The target is a DUF1465 family protein from Sphingomonadales: MHAAASFRPRLVETLYHEAIELSDVVRECFDLSDAEARAAPVDDPYKLALSCEALRATTRMMHAVAWLLNNRAFHRGQMSEFQLRRTGGLTSLPERDPNRIALLPTRLRALVEQTEAFYNRLLRLQAQWNAAESGPPPAVDAMQRQIAEAFRKAS

The starting binder is a nanobody, numbered sequentially rather than by an antibody scheme: EVQLVESGGGLVQAGGSLRLSCAASGFTFPDNRMTWYRQAPGKEREWVAAIVDDGYTWYADSVKGRFTISRDNSKNTVYLQMNSLKPEDTAVYYCNVIDSTADDGPEWYWGQGTQVTVSS

Predicted starting complex, target first:
Amino acid sequence: MHAAASFRPRLVETLYHEAIELSDVVRECFDLSDAEARAAPVDDPYKLALSCEALRATTRMMHAVAWLLNNRAFHRGQMSEFQLRRTGGLTSLPERDPNRIALLPTRLRALVEQTEAFYNRLLRLQAQWNAAESGPPPAVDAMQRQIAEAFRKAS
Amino acid sequence: EVQLVESGGGLVQAGGSLRLSCAASGFTFPDNRMTWYRQAPGKEREWVAAIVDDGYTWYADSVKGRFTISRDNSKNTVYLQMNSLKPEDTAVYYCNVIDSTADDGPEWYWGQGTQVTVSS
Repeated sequence: MHAAASFRPRLVETLYHEAIELSDVVRECFDLSDAEARAAPVDDPYKLALSCEALRATTRMMHAVAWLLNNRAFHRGQMSEFQLRRTGGLTSLPERDPNRIALLPTRLRALVEQTEAFYNRLLRLQAQWNAAESGPPPAVDAMQRQIAEAFRKAS
Repeated sequence: EVQLVESGGGLVQAGGSLRLSCAASGFTFPDNRMTWYRQAPGKEREWVAAIVDDGYTWYADSVKGRFTISRDNSKNTVYLQMNSLKPEDTAVYYCNVIDSTADDGPEWYWGQGTQVTVSS
């Protein structure tokens, strides 16, 4: 495999650190919000909204972290191209429910938006890496080739 | 400090109307969810209506079509227009806000409440 300049491995490390920090903030803020919501009646729709959006944000960050860890392992030589291919890539996740988001306090809405923006940034990066390959290969092969092409261009 | 003051409660005959007000201070009003709850003697507090900064409103099934929540951001005030009142609506009504600017996460603030009594 042709290794590109160190730009991509450094980018993966930077994004991984960002993902871990964001994951910690997500857990802390939603845990505190859940504790504060105990005073609300069980029929308050806020409780369901809080629960659902916490799950959505946590799931998004879990997929993001996994993708970044797989790419880190690949760039460190701890995973082959074949193994990376078998892990699959990031996929689009269900869109937000505007009614549910509207029930959250401003800080939590901003946090949810931050996780969405971060995940979408990773989706765009994956697409750019895939598009750097030539020819019309299967999706897995396209990602492999795009990574190699982006490495050549990043040098 | 966040402060919430409810007013407009009182005694009214069934079928009548009241308008509750909740004047708020100590936070940025347009960015927060404002909620009315009520608690009848011997019962658990229950949710009544909510309004968010985007203008969406939400109502409990028991009040839908009879109560209207609204807000006036220039006065930092939320209102609850209560029409077609029933004896079952008798309760202390509380205004609530979630302050999302707190460093320790959202904090919940409650007013002292205003009594609504509906005679049959």

All structures and binding effects here are computed, not measured, and may be mistaken.

## Candidate 1: positions 53 and 100

The edits are D to N at position 53, in CDR2, and S to P at position 100, in CDR3. The candidate scores below the starting design, which remains the baseline. One edit removes a charge and the other restricts the backbone, but neither design is placed reliably on the target, so contacts cannot explain the result.

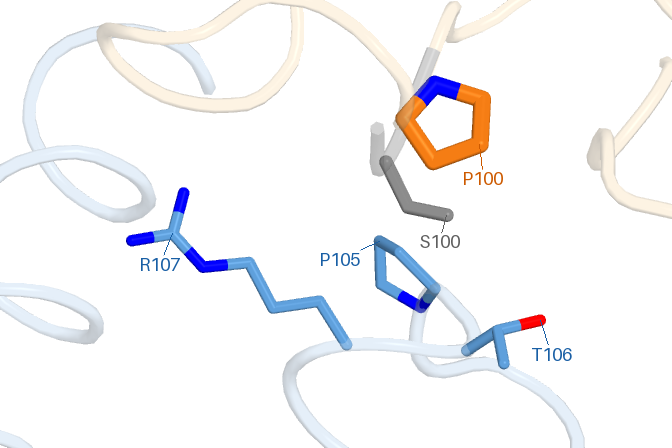
S to P at position 100 near target P105, T106 and R107, with the old side chain gray, the new one orange and target residues blue. Dashes in these pictures mark polar contacts in a single prediction; the discussion ignores those that don't recur across predictions.

## Candidate 2: position 108

W to V at position 108, in CDR3, is predicted to destabilize the complex. A broad aromatic ring gives way to a small branched group. This may cost packing surface, though there is no dependable pose to confirm it.

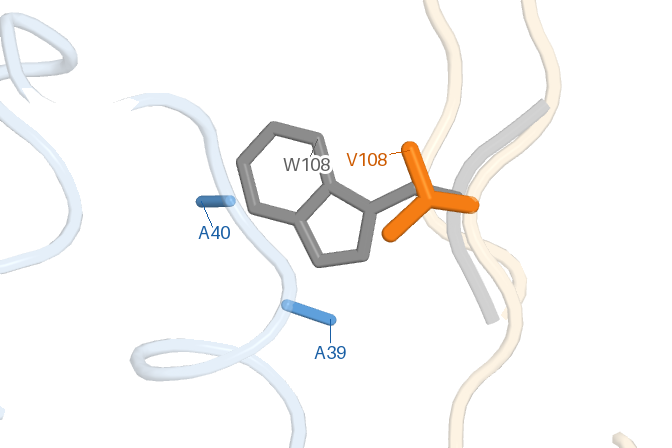
W to V at position 108 near target A39 and A40, with the old binder overlaid on the new pose.

## Candidate 3: position 33

R to K at position 33, in CDR1, scores below the baseline. Lysine keeps the positive charge but lacks arginine's flat, hydrogen-bonding guanidinium group. The binder's placement is uncertain with either residue.

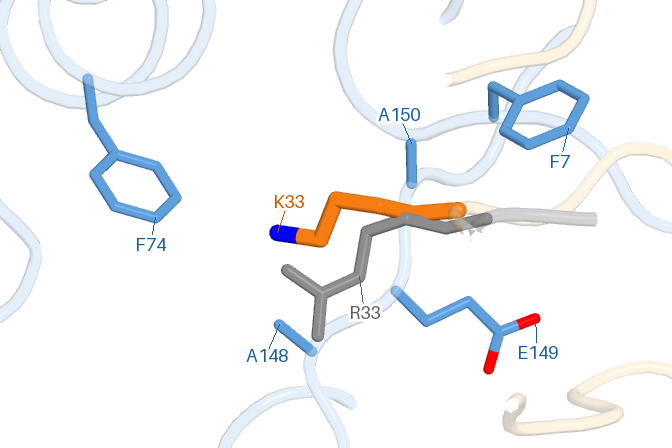
R to K at position 33, overlaid on the new pose, with target F7, F74 and E149.

## Candidate 4: position 33

With R to V at position 33, the complex is predicted to be less stable. Valine gives up both reach and charge, and again no trustworthy contacts show whether either matters.

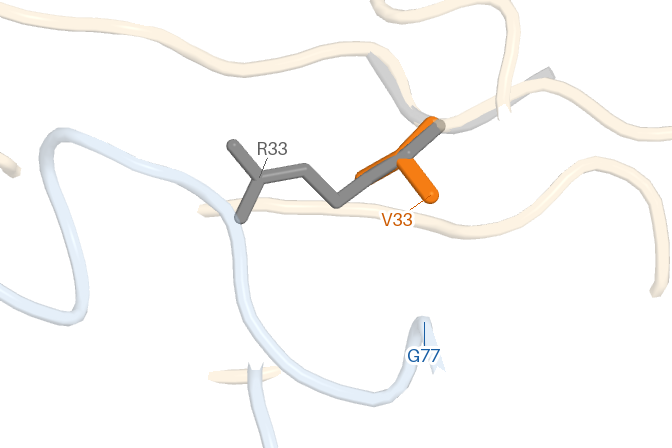
R to V at position 33, overlaid on the new pose, with target G77.

## Candidate 5: position 33

R to E at position 33 reverses the charge and scores below the baseline. The pose is still unresolved. Since positive, neutral and negative replacements all lose, arginine's shape or hydrogen bonding may matter beyond its charge.

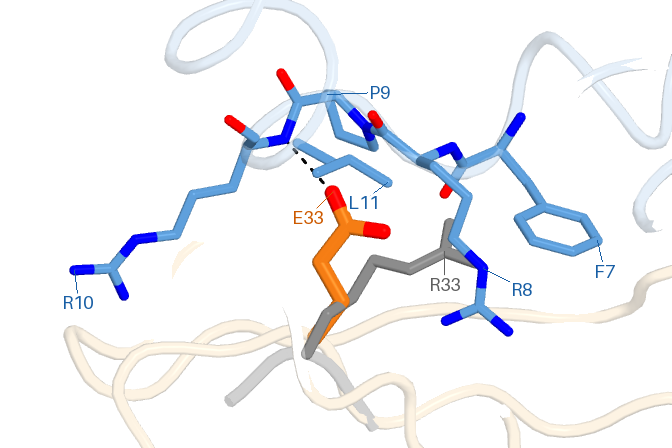
R to E at position 33, overlaid on the new pose, with target residues F7 through L11.

## Candidate 6: positions 52 and 100

V to I at position 52, in CDR2, comes with S to R at position 100. Together they are predicted to destabilize the complex. Both add bulk and one adds positive charge, but their effects cannot be separated or traced to reliable contacts.

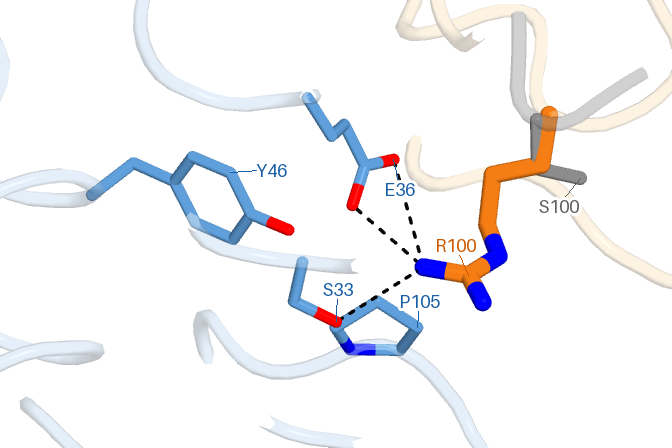
S to R at position 100, overlaid on the new pose, with target S33, E36, Y46 and P105.

## Candidate 7: position 100

S to L at position 100 scores below the baseline. A larger, hydrophobic side chain replaces a small polar one, and the binder still has no settled position from which to explain the loss.

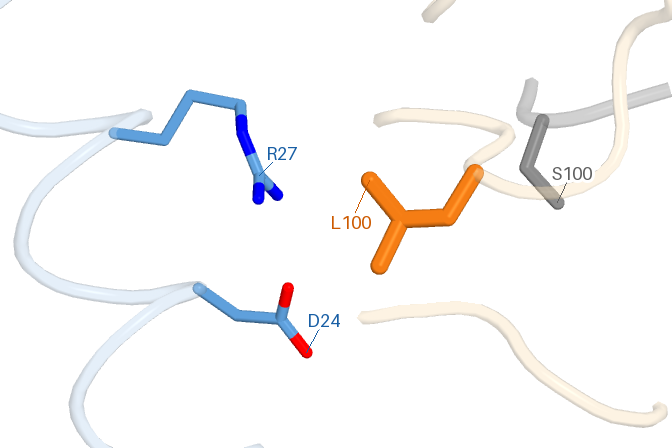
S to L at position 100, overlaid on the new pose, with target D24 and R27.

## Candidate 8: position 104

D to T at position 104, in CDR3, scores about level with the baseline. This charge seems to matter little while the pose is undefined, and the starting design stays in place.

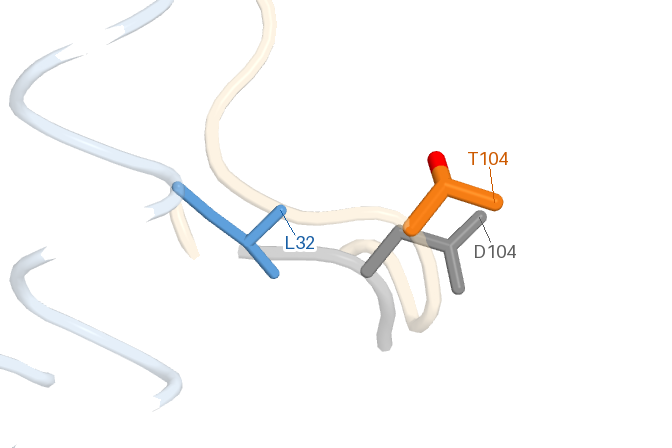
D to T at position 104, with target L32.

## Candidate 9: positions 52 and 53

V to S at position 52 comes with D to E at position 53. The pair is predicted to stabilize the complex and becomes the baseline.

The binder now has a credible pose. Its S52 rests against target A102, while its E53 lies along target R109 and forms a salt bridge with it. Glutamate reaches one carbon farther than aspartate, which may bring the charges together, and serine may fit beside the target helix more easily than branched valine. Neither edit is tested alone, so the credit belongs to the pair.

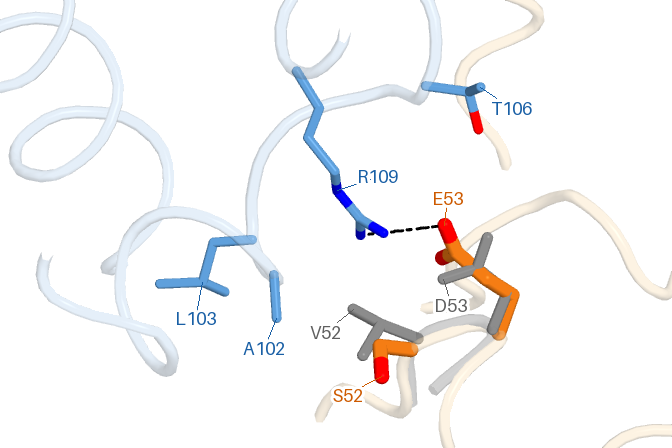
V to S at position 52 and D to E at position 53, with target A102, L103, T106 and R109.

## Candidate 10: position 56

Y to E at position 56, in CDR2, scores far below the baseline. The tyrosine lies against target N99 and A102, and with glutamate the binder no longer has a reliable placement. The ring probably supplies a broad packing surface that a flexible, charged side chain cannot replace.

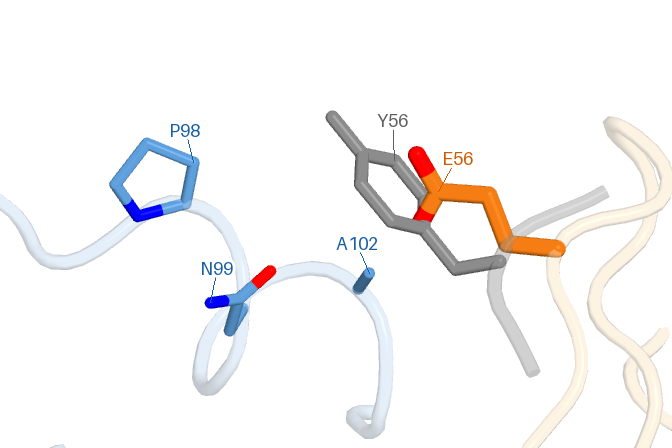
Y to E at position 56, with target P98, N99 and A102.

## Candidate 11: position 98

I to Y at binder position 98, in CDR3, is predicted to destabilize the complex. Isoleucine touches target Y46, whereas the tyrosine variant has no well-defined pose. A long, rigid ring with a polar tip may fit this hydrophobic contact poorly.

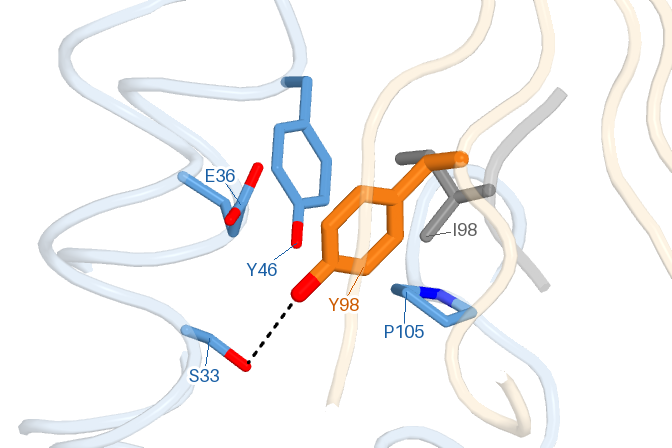
I to Y at position 98, with target S33, E36, Y46 and P105.

## Candidate 12: position 54

D to S at position 54, in CDR2, scores above the baseline and is carried forward. The aspartate forms a salt bridge with target R109, while serine makes no persistent target contact, so the contacts alone do not explain the gain. Binder E53 already pairs with that arginine, and a second acid next door may cost more in repulsion and lost hydration than it returns.

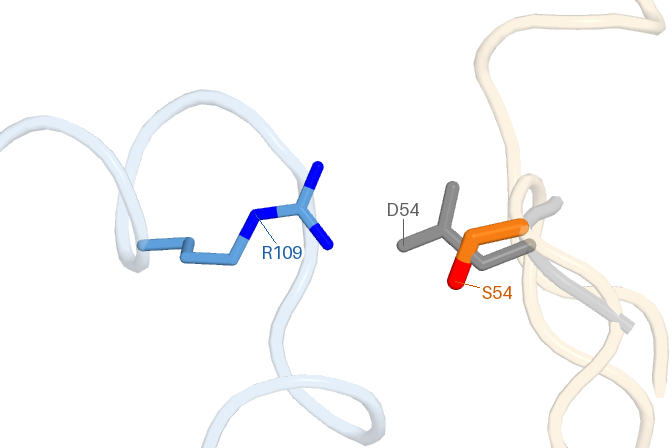
D to S at position 54, with target R109.

## Candidate 13: position 31

D to P at position 31, in CDR1, leaves predicted stability about unchanged and is not kept. The backbone of binder D31 hydrogen-bonds to target T106, while proline has no lasting contact. Elsewhere, binder R33 gains a salt bridge with target D44 and binder Y56 gains packing against target N99, but binder R45 leaves target P41. These shifts may roughly cancel.

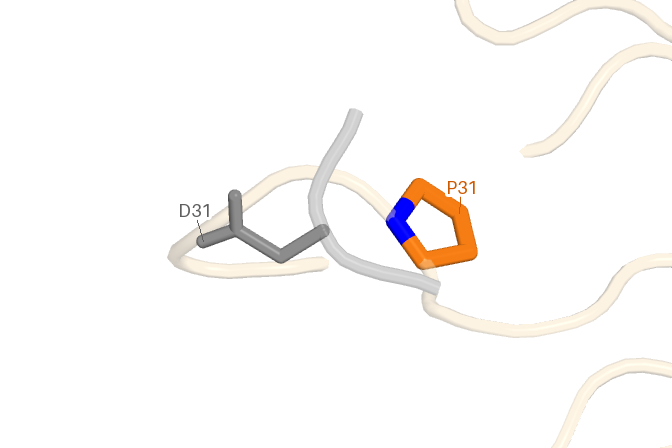
D to P at position 31, overlaid on the new pose, with no target residue near enough to draw.

## Candidate 14: position 100

S to D at position 100 is predicted to stabilize the complex greatly, and it joins the baseline. Serine simply sits against target P105. Aspartate keeps that contact, adds packing against target R107, and hydrogen-bonds to the backbone of target T106, R107 and L108.

These three residues begin a helix. A helix's first turn has exposed backbone NH groups and a partial positive charge, so a short carboxylate is a natural partner. Such capping probably explains the gain, and the proline, arginine and leucine tried earlier could not provide it. Nearby, the backbone of binder D31 gains a hydrogen bond to target R109, and binder T101 settles against target T106.

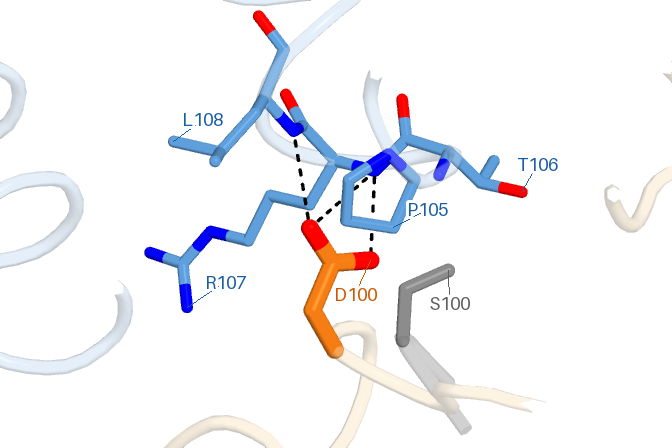
S to D at position 100, with target P105, T106, R107 and L108.

## Candidate 15: position 31

D to L at position 31 scores above the baseline and is retained. The backbone hydrogen bonds from this position to target T106 and R109 disappear, and leucine makes no consistent contact of its own. Its neighbours gain instead: binder P30 meets target T106, while binder N32 touches target P105 and hydrogen-bonds to the backbone of target T106.

The benefit therefore looks indirect, perhaps through a better seating of CDR1. Proline here was neutral on an earlier baseline, so removing the charge may not be the whole explanation.

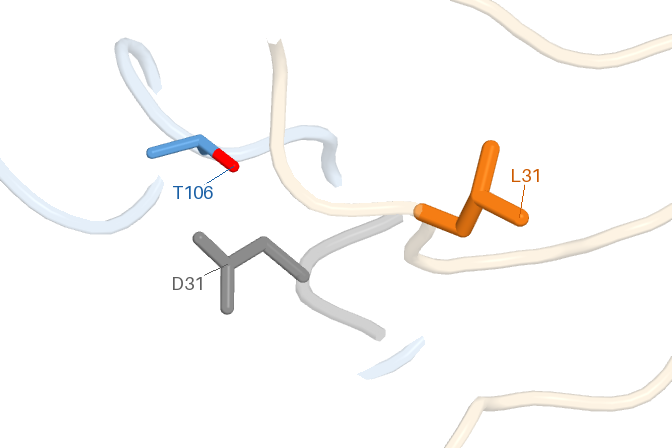
D to L at position 31, with target T106.

## Candidate 16: positions 53 and 106

E to R at position 53 is combined with P to S at position 106, in CDR3. The candidate scores far below the baseline.

Arginine loses the salt bridge to target R109 and finds no steady partner. Binder P106 packs against target L32, S33 and E36, and serine trades this for hydrogen bonds to that glutamate. Binder R33 and D103 gain salt bridges with target D44 and R107, respectively, but binder N32 and R33 lose their hydrogen bonds to the target backbone. The new polar contacts apparently fail to repay the losses, though either edit could be mainly responsible.

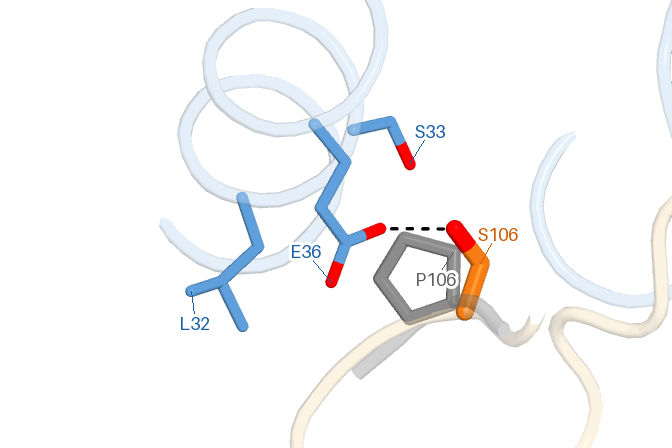
P to S at position 106, with target L32, S33 and E36.

## Candidate 17: positions 98 and 100

I to W at position 98 and D to F at position 100 are together predicted to destabilize the complex severely. Tryptophan still touches target Y46 but loses target P105. Phenylalanine touches target P105 but cannot hydrogen-bond to the start of the helix.

Binder P30, N32 and R33 also lose contacts, and although new bonds form with target D43 and D44, binder E46 comes close to the like charge of target D43. Losing the helix cap is a plausible cause, but its effect cannot be separated from that of the added bulk at position 98.

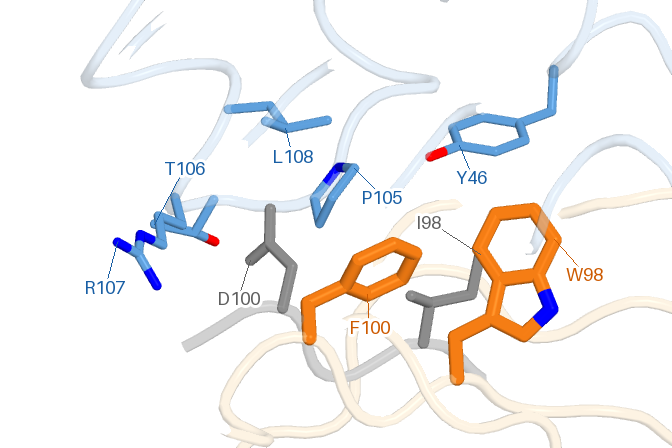
I to W at position 98 and D to F at position 100, with target Y46 and P105 through L108.

## Candidate 18: position 98

I to L at position 98 scores on a par with the baseline, so isoleucine stays. Leucine preserves the packing against target Y46 and P105. Binder P30, P106 and W108 lose contact with target T106, S33 and A40, respectively, at little apparent cost. Set beside the aromatic variants, this suggests that a medium-sized aliphatic side chain suits the position.

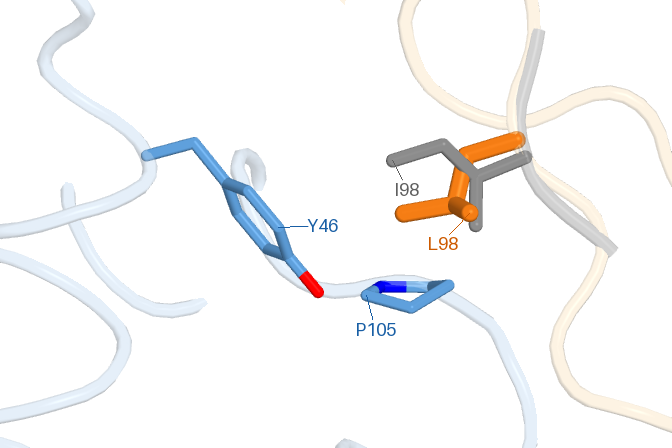
I to L at position 98, with target Y46 and P105.

## The resulting design

Candidate 15 is the best overall and scores far above the starting design, with a confidently predicted interface. It carries D to L at position 31, V to S at 52, D to E at 53, D to S at 54 and S to D at 100.

Its sequence is: EVQLVESGGGLVQAGGSLRLSCAASGFTFPLNRMTWYRQAPGKEREWVAAISESGYTWYADSVKGRFTISRDNSKNTVYLQMNSLKPEDTAVYYCNVIDDTADDGPEWYWGQGTQVTVSS

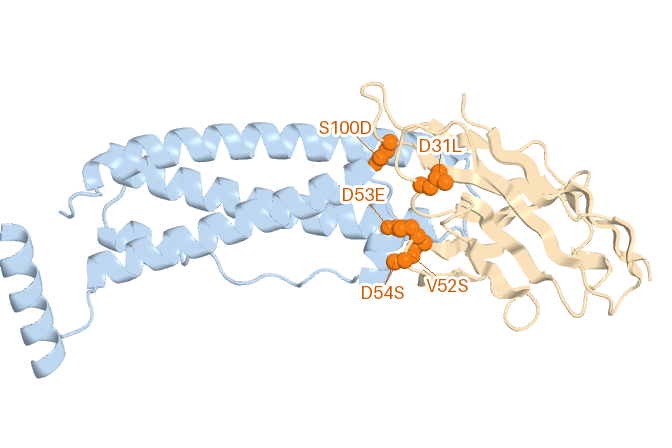
The whole final complex, with the target pale blue, the binder pale orange and the side chains that differ from the start as orange spheres.

## What this target wants

The predictions favor precisely placed acids on the binder: D100 to cap the target helix beginning at T106, and E53 to pair with target R109. Beside E53 they favor serine at 52, tested only together with it, and serine over another acid at 54. In CDR1 they favor leucine at 31, with N32 and R33 hydrogen-bonding to the target backbone.

The rest of the modelled interface relies largely on packing. Binder Y56 and W58 cover the area around target N99 and A102, and isoleucine or leucine at binder position 98 meets target Y46 and P105. Binder P106 and W108 lie along the target stretch from L32 to A40. The binder's framework residues Y37 and W47 contact target P41 and D44, although they, like W58, are untested by edits.

The predictions argue against replacing binder R33, exchanging Y56 for an acid, shrinking W108 or putting an aromatic ring at 98. On the evidence of paired edits, they also discourage giving up E53, D100 or P106. An extra salt bridge is not enough by itself to raise predicted stability.